Substitutions in an antibody Fv against a Corynebacterium XRE family transcriptional regulator

Target sequence: MTVNEKRGGDSVSYAVKVKREQMNELRRLTRKNETEMAKTIGVSRGTYRRAMEGENVSAAFIAGASLGFQVPFDSLFYTVETATKQAA

Starting Fv, heavy and light chains: VH: QVQLVQSGGGLVQPGGSLRVSCAASGFTSSDYYMDWVRQAPGKGFEWVGRSLAKLLGFTTEYAASVRGRFTISRHTSEDLLYLELNTVKTEDTAVYFCARIQIGSSDSGRVQLSLDIWGQGTMVTVSS VL: DIQMTQSPSSVSASVGDRVIITCRASQGINNNLAWYQQKPGRAPRLLIYDASTLQSGVPSRFSGRGSGTEFTLTINSLQPEDFATYYCQQSSRYPTTFGGGTKVEIK

Backbone model:
Amino acid sequence: MTVNEKRGGDSVSYAVKVKREQMNELRRLTRKNETEMAKTIGVSRGTYRRAMEGENVSAAFIAGASLGFQVPFDSLFYTVETATKQAA
Amino acid sequence: QVQLVQSGGGLVQPGGSLRVSCAASGFTSSDYYMDWVRQAPGKGFEWVGRSLAKLLGFTTEYAASVRGRFTISRHTSEDLLYLELNTVKTEDTAVYFCARIQIGSSDSGRVQLSLDIWGQGTMVTVSS
Amino acid sequence: DIQMTQSPSSVSASVGDRVIITCRASQGINNNLAWYQQKPGRAPRLLIYDASTLQSGVPSRFSGRGSGTEFTLTINSLQPEDFATYYCQQSSRYPTTFGGGTKVEIK
């Protein structure tokens, strides 16, 4: 999920990423392969793999993981803030 | 033999504080999700809270009825789980059980969280 | 929150009888249902998880059925040690919730 916000002359983007180590621990605890993890979340295997490689995740990914694994947001996800400079 | 042994409990006045403890033997409790569940006298069960496993940061969740008043914590080198009851009310009177979560999976892929090992229970009585 | 309704609230039966206990969920919970047995003054014991899977060490006279919103626990030949209160639990949605219990009394 990405949200854009302006501060002064710069744009700030917000996004959500997976805590990779925590997701891997969930995989181990549930004894699932990558395809089964994706099924629990309700996404394609490719979407799961890209999230594990550091791509921003969607609201649907967050909800699917939270409902499917029954864990709080902070156990699996973190927020990031990025700044986007405007050309003068 | 896998077991959970509880200690603590007793009588506490409204507004007071109390800690109950749960010791694991025969398994490493930090590898498991652990729940606190309570049973008021003559009643059914109410889930109180959960501590996730160590590698998930021991992240905690609480029932709305106790959030902000109760705290779950762990002592990993001793395989201990704690429930701290603060600002207690008469409606907190119950037998408190710690329990180990067994993680299952349905055909839909969703996890099931059943309680496969229970402690013997600890009575907490809130009375003036 | 998902409400779990058990029926009957109590049953009186003889050794050897077949006893059926029903649990109803207020919303669909797929097969995310567990059954517990609790004897007076004791901690509960897990009997069945995933609606129909028997926990290790539980006698085969216990069985579970159901999916969605309606579930049953069956004791096919009631034994004296089966005198207890039985509870269902859903874990499909946060927070996990329990049925109100069914007390089984031996005549």

The site is mostly helical and takes in parts of target Q22–K32, K39–T40 and S66–L76. In the starting design, heavy-chain CDR-H2 lies against target Q22, E25, V71 and P72, while CDR-H3 reaches target T30, K32, K39, T40 and G68–Q70. Light-chain CDR-L3 also meets target Q70. Numbering is sequential along each chain, not an antibody scheme. All structures and outcomes here are predictions from a model, plausible but never measured. Each mutant is built on and compared with the current lead, initially the starting design.

1. Heavy-chain L56→V and R110→N, with light-chain S91→H, come out far behind in the prediction. In the lead, these positions pack against target Q22, rest on target G68 and make a backbone hydrogen bond to target Q70, respectively. The mutant has no reliable modelled placement, so the cause cannot be traced.

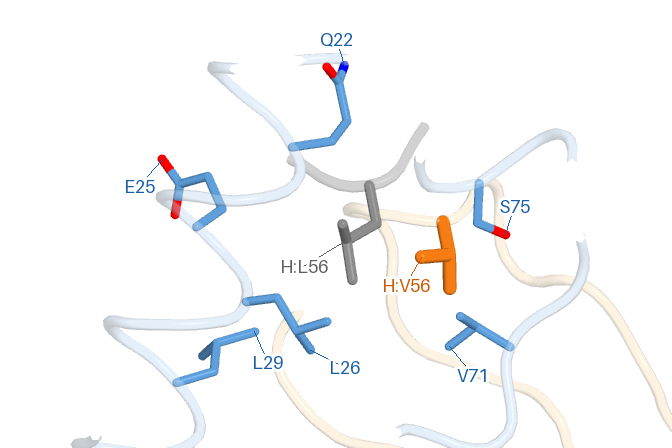
Heavy-chain L56→V is shown near target Q22, E25 and L26, with the old side chain gray, the new one orange and target residues blue. Only one of the repeated predictions is pictured each time, with dashes for its possible hydrogen bonds; the text goes by what most predictions agree on, which may be fewer bonds.

2. Heavy-chain Y33→F, L52→Q and R110→L are together predicted to be neutral. Heavy-chain F33 packs against target V71, which the tyrosine only grazed. Heavy-chain Q52 keeps V71 and adds target P72 and a hydrogen bond to target S75, while heavy-chain L110 still rests on target G68. Heavy-chain V111 loses its backbone hydrogen bond to target Q70, perhaps offsetting the gains. The lead stays.

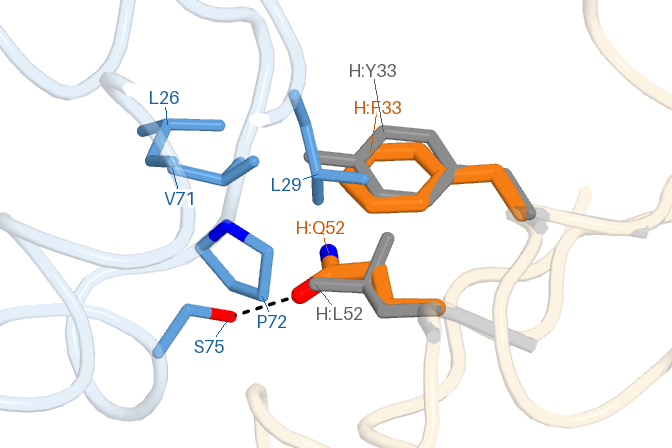
Heavy-chain L52→Q and Y33→F are shown with target L26, L29, V71, P72 and S75.

3. Heavy-chain D31→N ranks about level with the current lead and is not kept. Either side chain merely brushes target L29, so the charge at this peripheral CDR-H1 position seems to matter little.

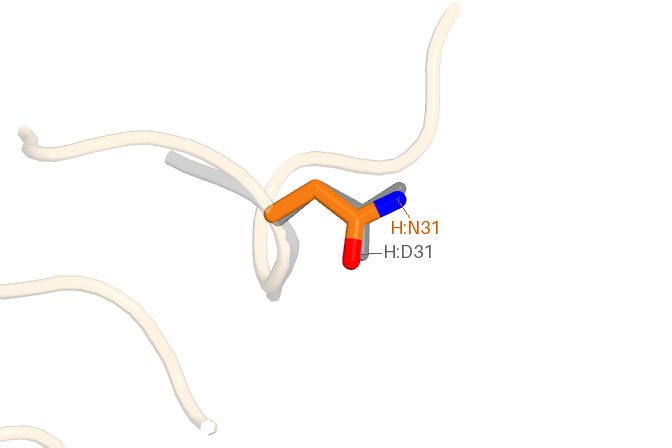
Heavy-chain D31→N is shown, with no target residue near enough to draw.

4. Heavy-chain L56→F is expected to give a weaker binder. The ring keeps target Q22 and reaches target L26 and S75, but heavy-chain L52 and T59 lose their packing on target V71 and P72. The extra bulk probably props the rest of CDR-H2 away from the surface.

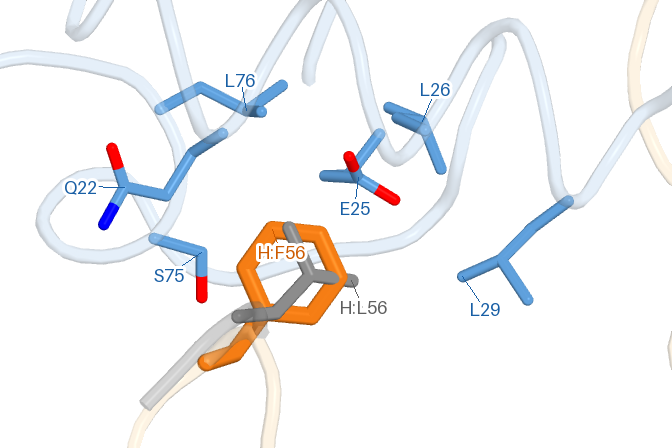
Heavy-chain L56→F is shown among target Q22, L26 and S75.

5. Heavy-chain L52→F with light-chain N32→Q leaves the prediction essentially unchanged. Heavy-chain F52 covers target P72 as well as V71, and light-chain Q32 just reaches target Q70, where the asparagine had no steady contact. There appears to be room for a ring at heavy-chain 52, but the pair is not adopted.

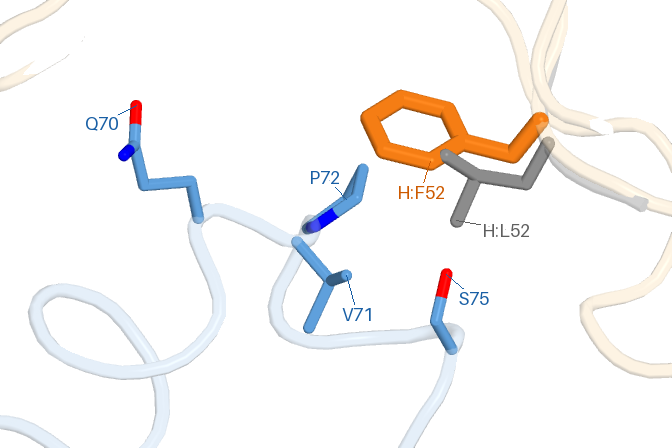
Heavy-chain L52→F is shown beside target Q70, V71, P72 and S75.

6. Heavy-chain Y33→I, L55→Q and G109→V rank lower than the current lead. Heavy-chain I33 has no steady contact, and Q55 lies against target E25 as the leucine did. Heavy-chain V109 loses the glycine's backbone hydrogen bonds to target K32 and T40, and its neighbours S105 and D107 lose their bonds to target K32 and K39. Heavy-chain I103 gains contact with target L29 and R31. A branched residue may distort a turn that suited glycine, though this is not tested alone.

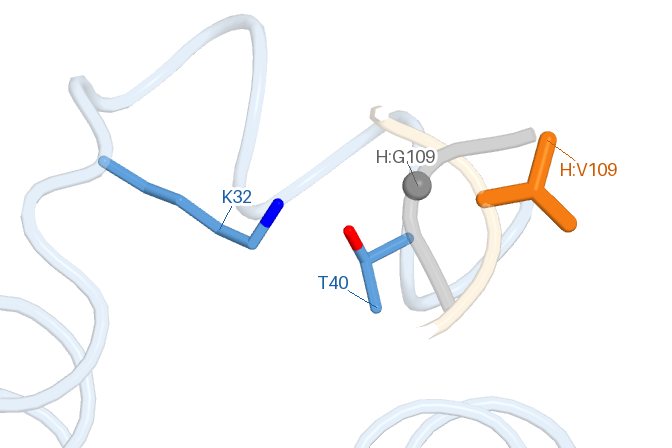
Heavy-chain G109→V is shown with target K32 and T40.

7. Heavy-chain L55→K is predicted to be beneficial and becomes the current lead. Lysine packs against target E25 as leucine did, and heavy-chain Y33 now settles on target L29. A positive charge beside the glutamate plausibly helps, although no salt bridge is modelled and the like charge of target R28 is close.

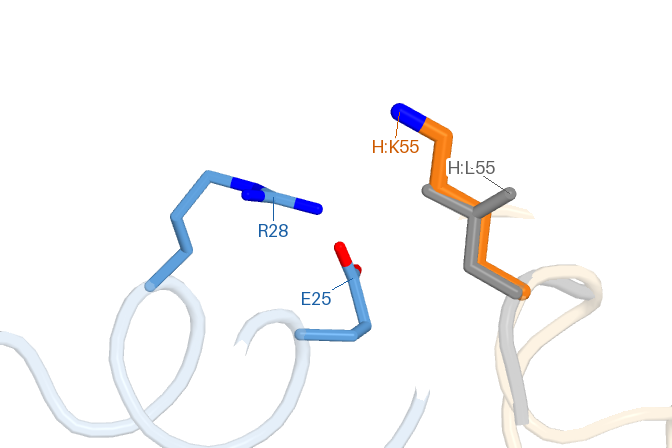
Heavy-chain L55→K is shown with target E25 and R28.

8. With heavy-chain Y33→M, S108→Y and V111→H, the mutant is predicted to bind more weakly. Heavy-chain M33 gives up the packing on target L29, and Y108 finds no steady partner where serine grazed target K39. Heavy-chain H111 keeps the bond to target Q70 but shifts to target T30 and K32, abandoning the valine's packing on F69 and Q70 and its main-chain pairing with G68. Its new hydrogen bond to K32 comes as heavy-chain G109 loses its own. Losing the pairing or the L29 contact could account for the decline.

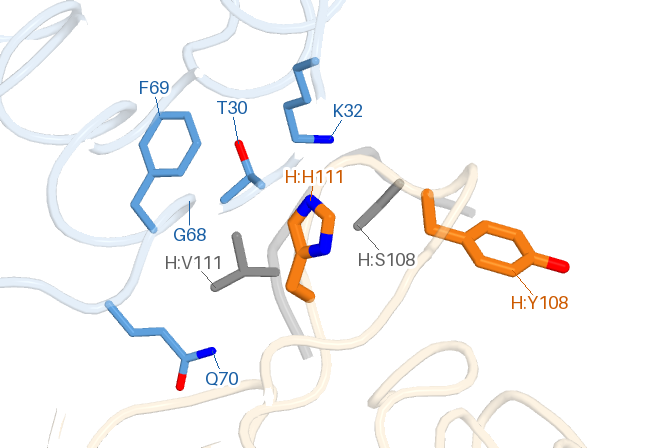
Heavy-chain V111→H and S108→Y are shown with target T30, K32 and G68–Q70.

9. Heavy-chain L113→Y with light-chain Y94→R comes out ahead in the prediction, and both are carried forward. Heavy-chain Y113 retains the packing on target Q70, adds target F69 and hydrogen-bonds to its backbone, which a leucine side chain cannot do. Light-chain R94 packs against Q70, previously only grazed. Heavy-chain I103 and V111 gain target L29 and T30 respectively, while L56 loses contact with target E25. Closer enclosure of Q70 may explain the gain, but the substitutions cannot be credited separately.

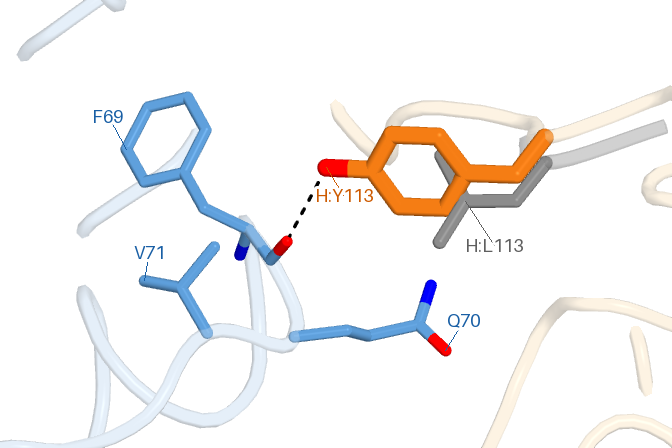
Heavy-chain L113→Y is shown against target F69, Q70 and V71.

10. Light-chain S91→Q and R94→D are predicted to be strongly deleterious. Light-chain Q91 preserves the backbone hydrogen bond to target Q70, but D94 hardly reaches that residue. Aspartate is shorter than arginine and opposite in charge, which may matter, though the small contact change does not fully explain so large a drop.

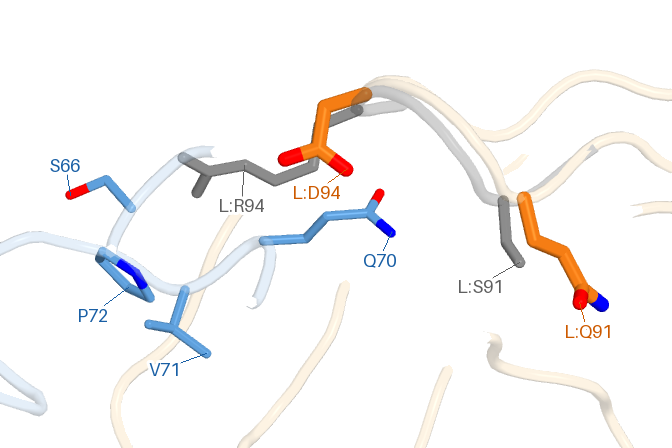
Light-chain R94→D and S91→Q are shown with target S66, Q70, V71 and P72.

11. Heavy-chain Y33→F, G104→I and S105→D give what is expected to be a stronger binder, the new lead. Heavy-chain F33 packs on target V71 as well as L29, and dropping the hydroxyl may suit this nonpolar patch. Heavy-chain I104 makes no steady contact, and D105 only skims target T30 and R31. Heavy-chain L52 gains target P72, and backbone hydrogen bonds form from heavy-chain L56 to target Q22 and from light-chain R93 to target Q70. The phenylalanine is a plausible contributor, but it brought no net gain among the substitutions of mutant 2.

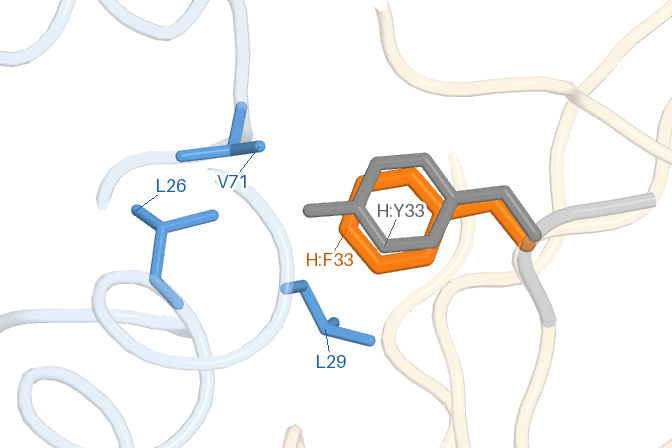
Heavy-chain Y33→F is shown with target L26, L29 and V71.

12. Heavy-chain L56→K and R110→H, with light-chain S92→N, rank far lower. The model finds no dependable binding arrangement. In the lead, heavy-chain L56 packs and hydrogen-bonds with target Q22, whereas the other positions only skirt target L67, G68 and Q70. A charge near target L26 and L29 is therefore a suspect, though unproven.

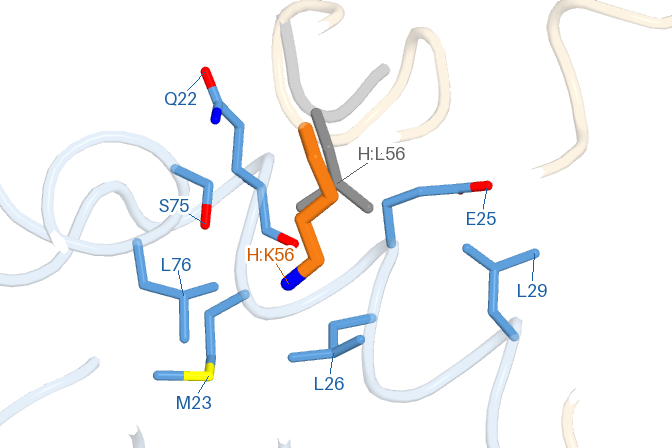
Heavy-chain L56→K is overlaid on the earlier design's pose, near target Q22, L26 and L29.

13. Heavy-chain F33→Y and I103→M are predicted to bind far more weakly. Heavy-chain Y33 keeps target V71 but loses L29, and M103 keeps target L29 but loses T30. Heavy-chain L52 leaves target P72, hydrogen bonds from heavy-chain L56 to target Q22 and light-chain R94 to target S66 disappear, and heavy-chain K55 approaches target R28. The restored hydroxyl or the unbranched methionine may unsettle packing on which the other loops depend.

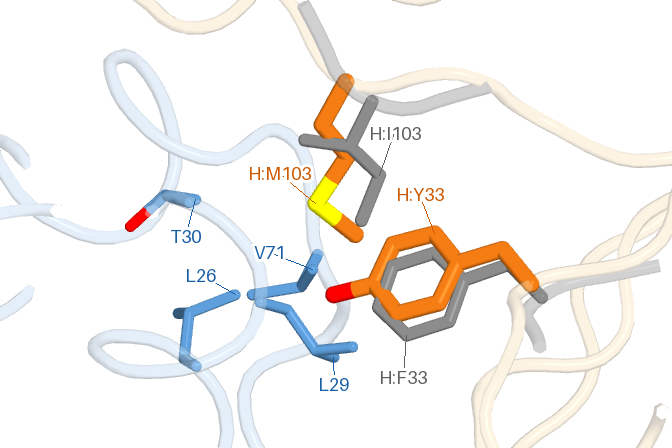
Heavy-chain F33→Y and I103→M are shown with target L26, L29, T30 and V71.

14. Heavy-chain F33→Y, R50→N and L52→Y fall far behind in the prediction. No trustworthy complex emerges. In the lead, heavy-chain F33 and L52 share target V71, and R50 brushes target Q70. Paired tyrosines might crowd that patch, but there are no new contacts to confirm it.

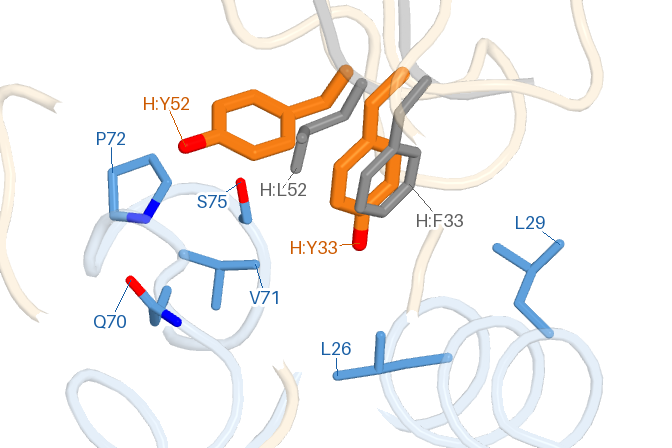
Heavy-chain F33→Y and L52→Y are shown around target L29, Q70, V71 and P72.

15. Heavy-chain G57→N and D105→T, with light-chain N32→F, are predicted to be neutral, and the lead stands. Heavy-chain N57 and light-chain F32 make only glancing contact with target Q22 and Q70 respectively. Heavy-chain T105 packs on target T30 as I103 withdraws from it. Heavy-chain G109 and R110 gain hydrogen bonds to target K32 and L67, while L52 loses target P72 and L56 its bond to target Q22. These exchanges appear to cancel.

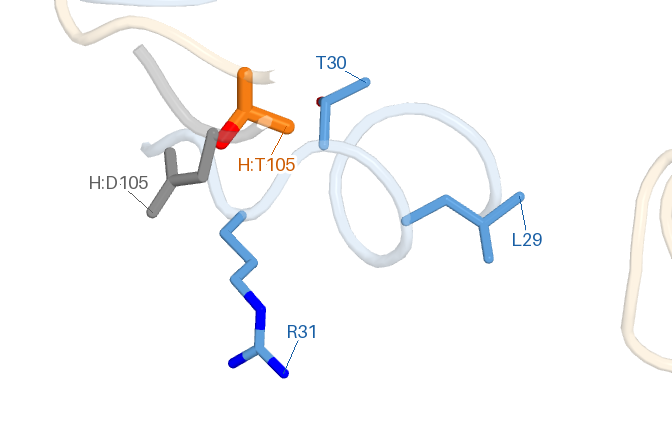
Heavy-chain D105→T is shown with target L29, T30 and R31.

16. Heavy-chain L56→D and D107→Q are expected to make a much weaker binder. The model cannot place this mutant with confidence. Heavy-chain D107 only grazed target K39, so the likelier cause is replacing the leucine against target Q22 with a short acid near target E25 and L26.

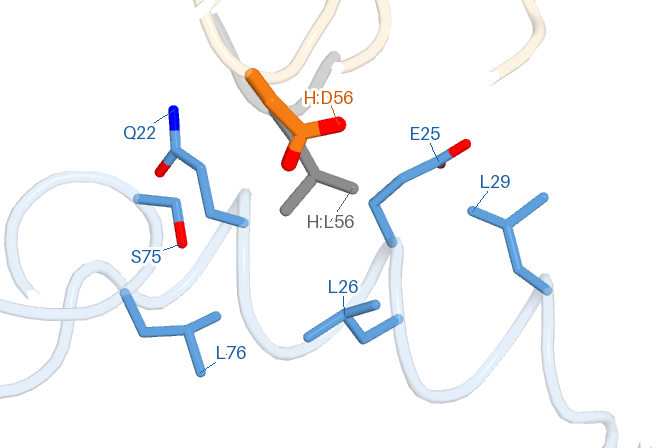
Heavy-chain L56→D is shown near target Q22, E25, L26 and L29.

The best design is mutant 11, which ranks far higher than the start and has a confidently predicted interface. It carries heavy-chain Y33→F, L55→K, G104→I, S105→D and L113→Y, plus light-chain Y94→R.

Final sequence: VH: QVQLVQSGGGLVQPGGSLRVSCAASGFTSSDYFMDWVRQAPGKGFEWVGRSLAKKLGFTTEYAASVRGRFTISRHTSEDLLYLELNTVKTEDTAVYFCARIQIIDSDSGRVQYSLDIWGQGTMVTVSS VL: DIQMTQSPSSVSASVGDRVIITCRASQGINNNLAWYQQKPGRAPRLLIYDASTLQSGVPSRFSGRGSGTEFTLTINSLQPEDFATYYCQQSSRRPTTFGGGTKVEIK

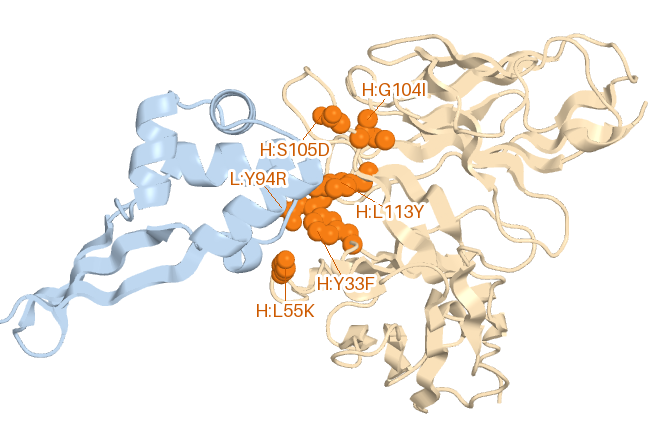
The final complex is shown with the target pale blue, the binder pale orange and side chains differing from the start as orange spheres.

The predictions favor nonpolar cover for target L29, T30, V71 and P72, supplied by heavy-chain F33, I103 and L52, with T59 and framework E61 also against P72. They favor leucine at heavy-chain 56 against target Q22, and lysine at heavy-chain 55 beside target E25, the only gain isolated to one substitution. Along target G68–V71 they favor hydrogen bonds to the main chain: heavy-chain V111 pairs with G68, heavy-chain Y113 bonds to F69, and light-chain R94 reaches V71 as well as S66. Light-chain S91 and R93 add backbone bonds to target Q70, and heavy-chain G109 to target T40.

Heavy-chain 31, 57 and 105 and light-chain 32 appear tolerant. The predictions disfavor a bulky ring at heavy-chain 56 and, on evidence from combined substitutions only, a charge or a valine there. The same qualified caution applies to losing the ring or restoring the hydroxyl at heavy-chain 33, replacing heavy-chain I103, G109 or V111, enlarging light-chain S91, and placing an acid at light-chain 94.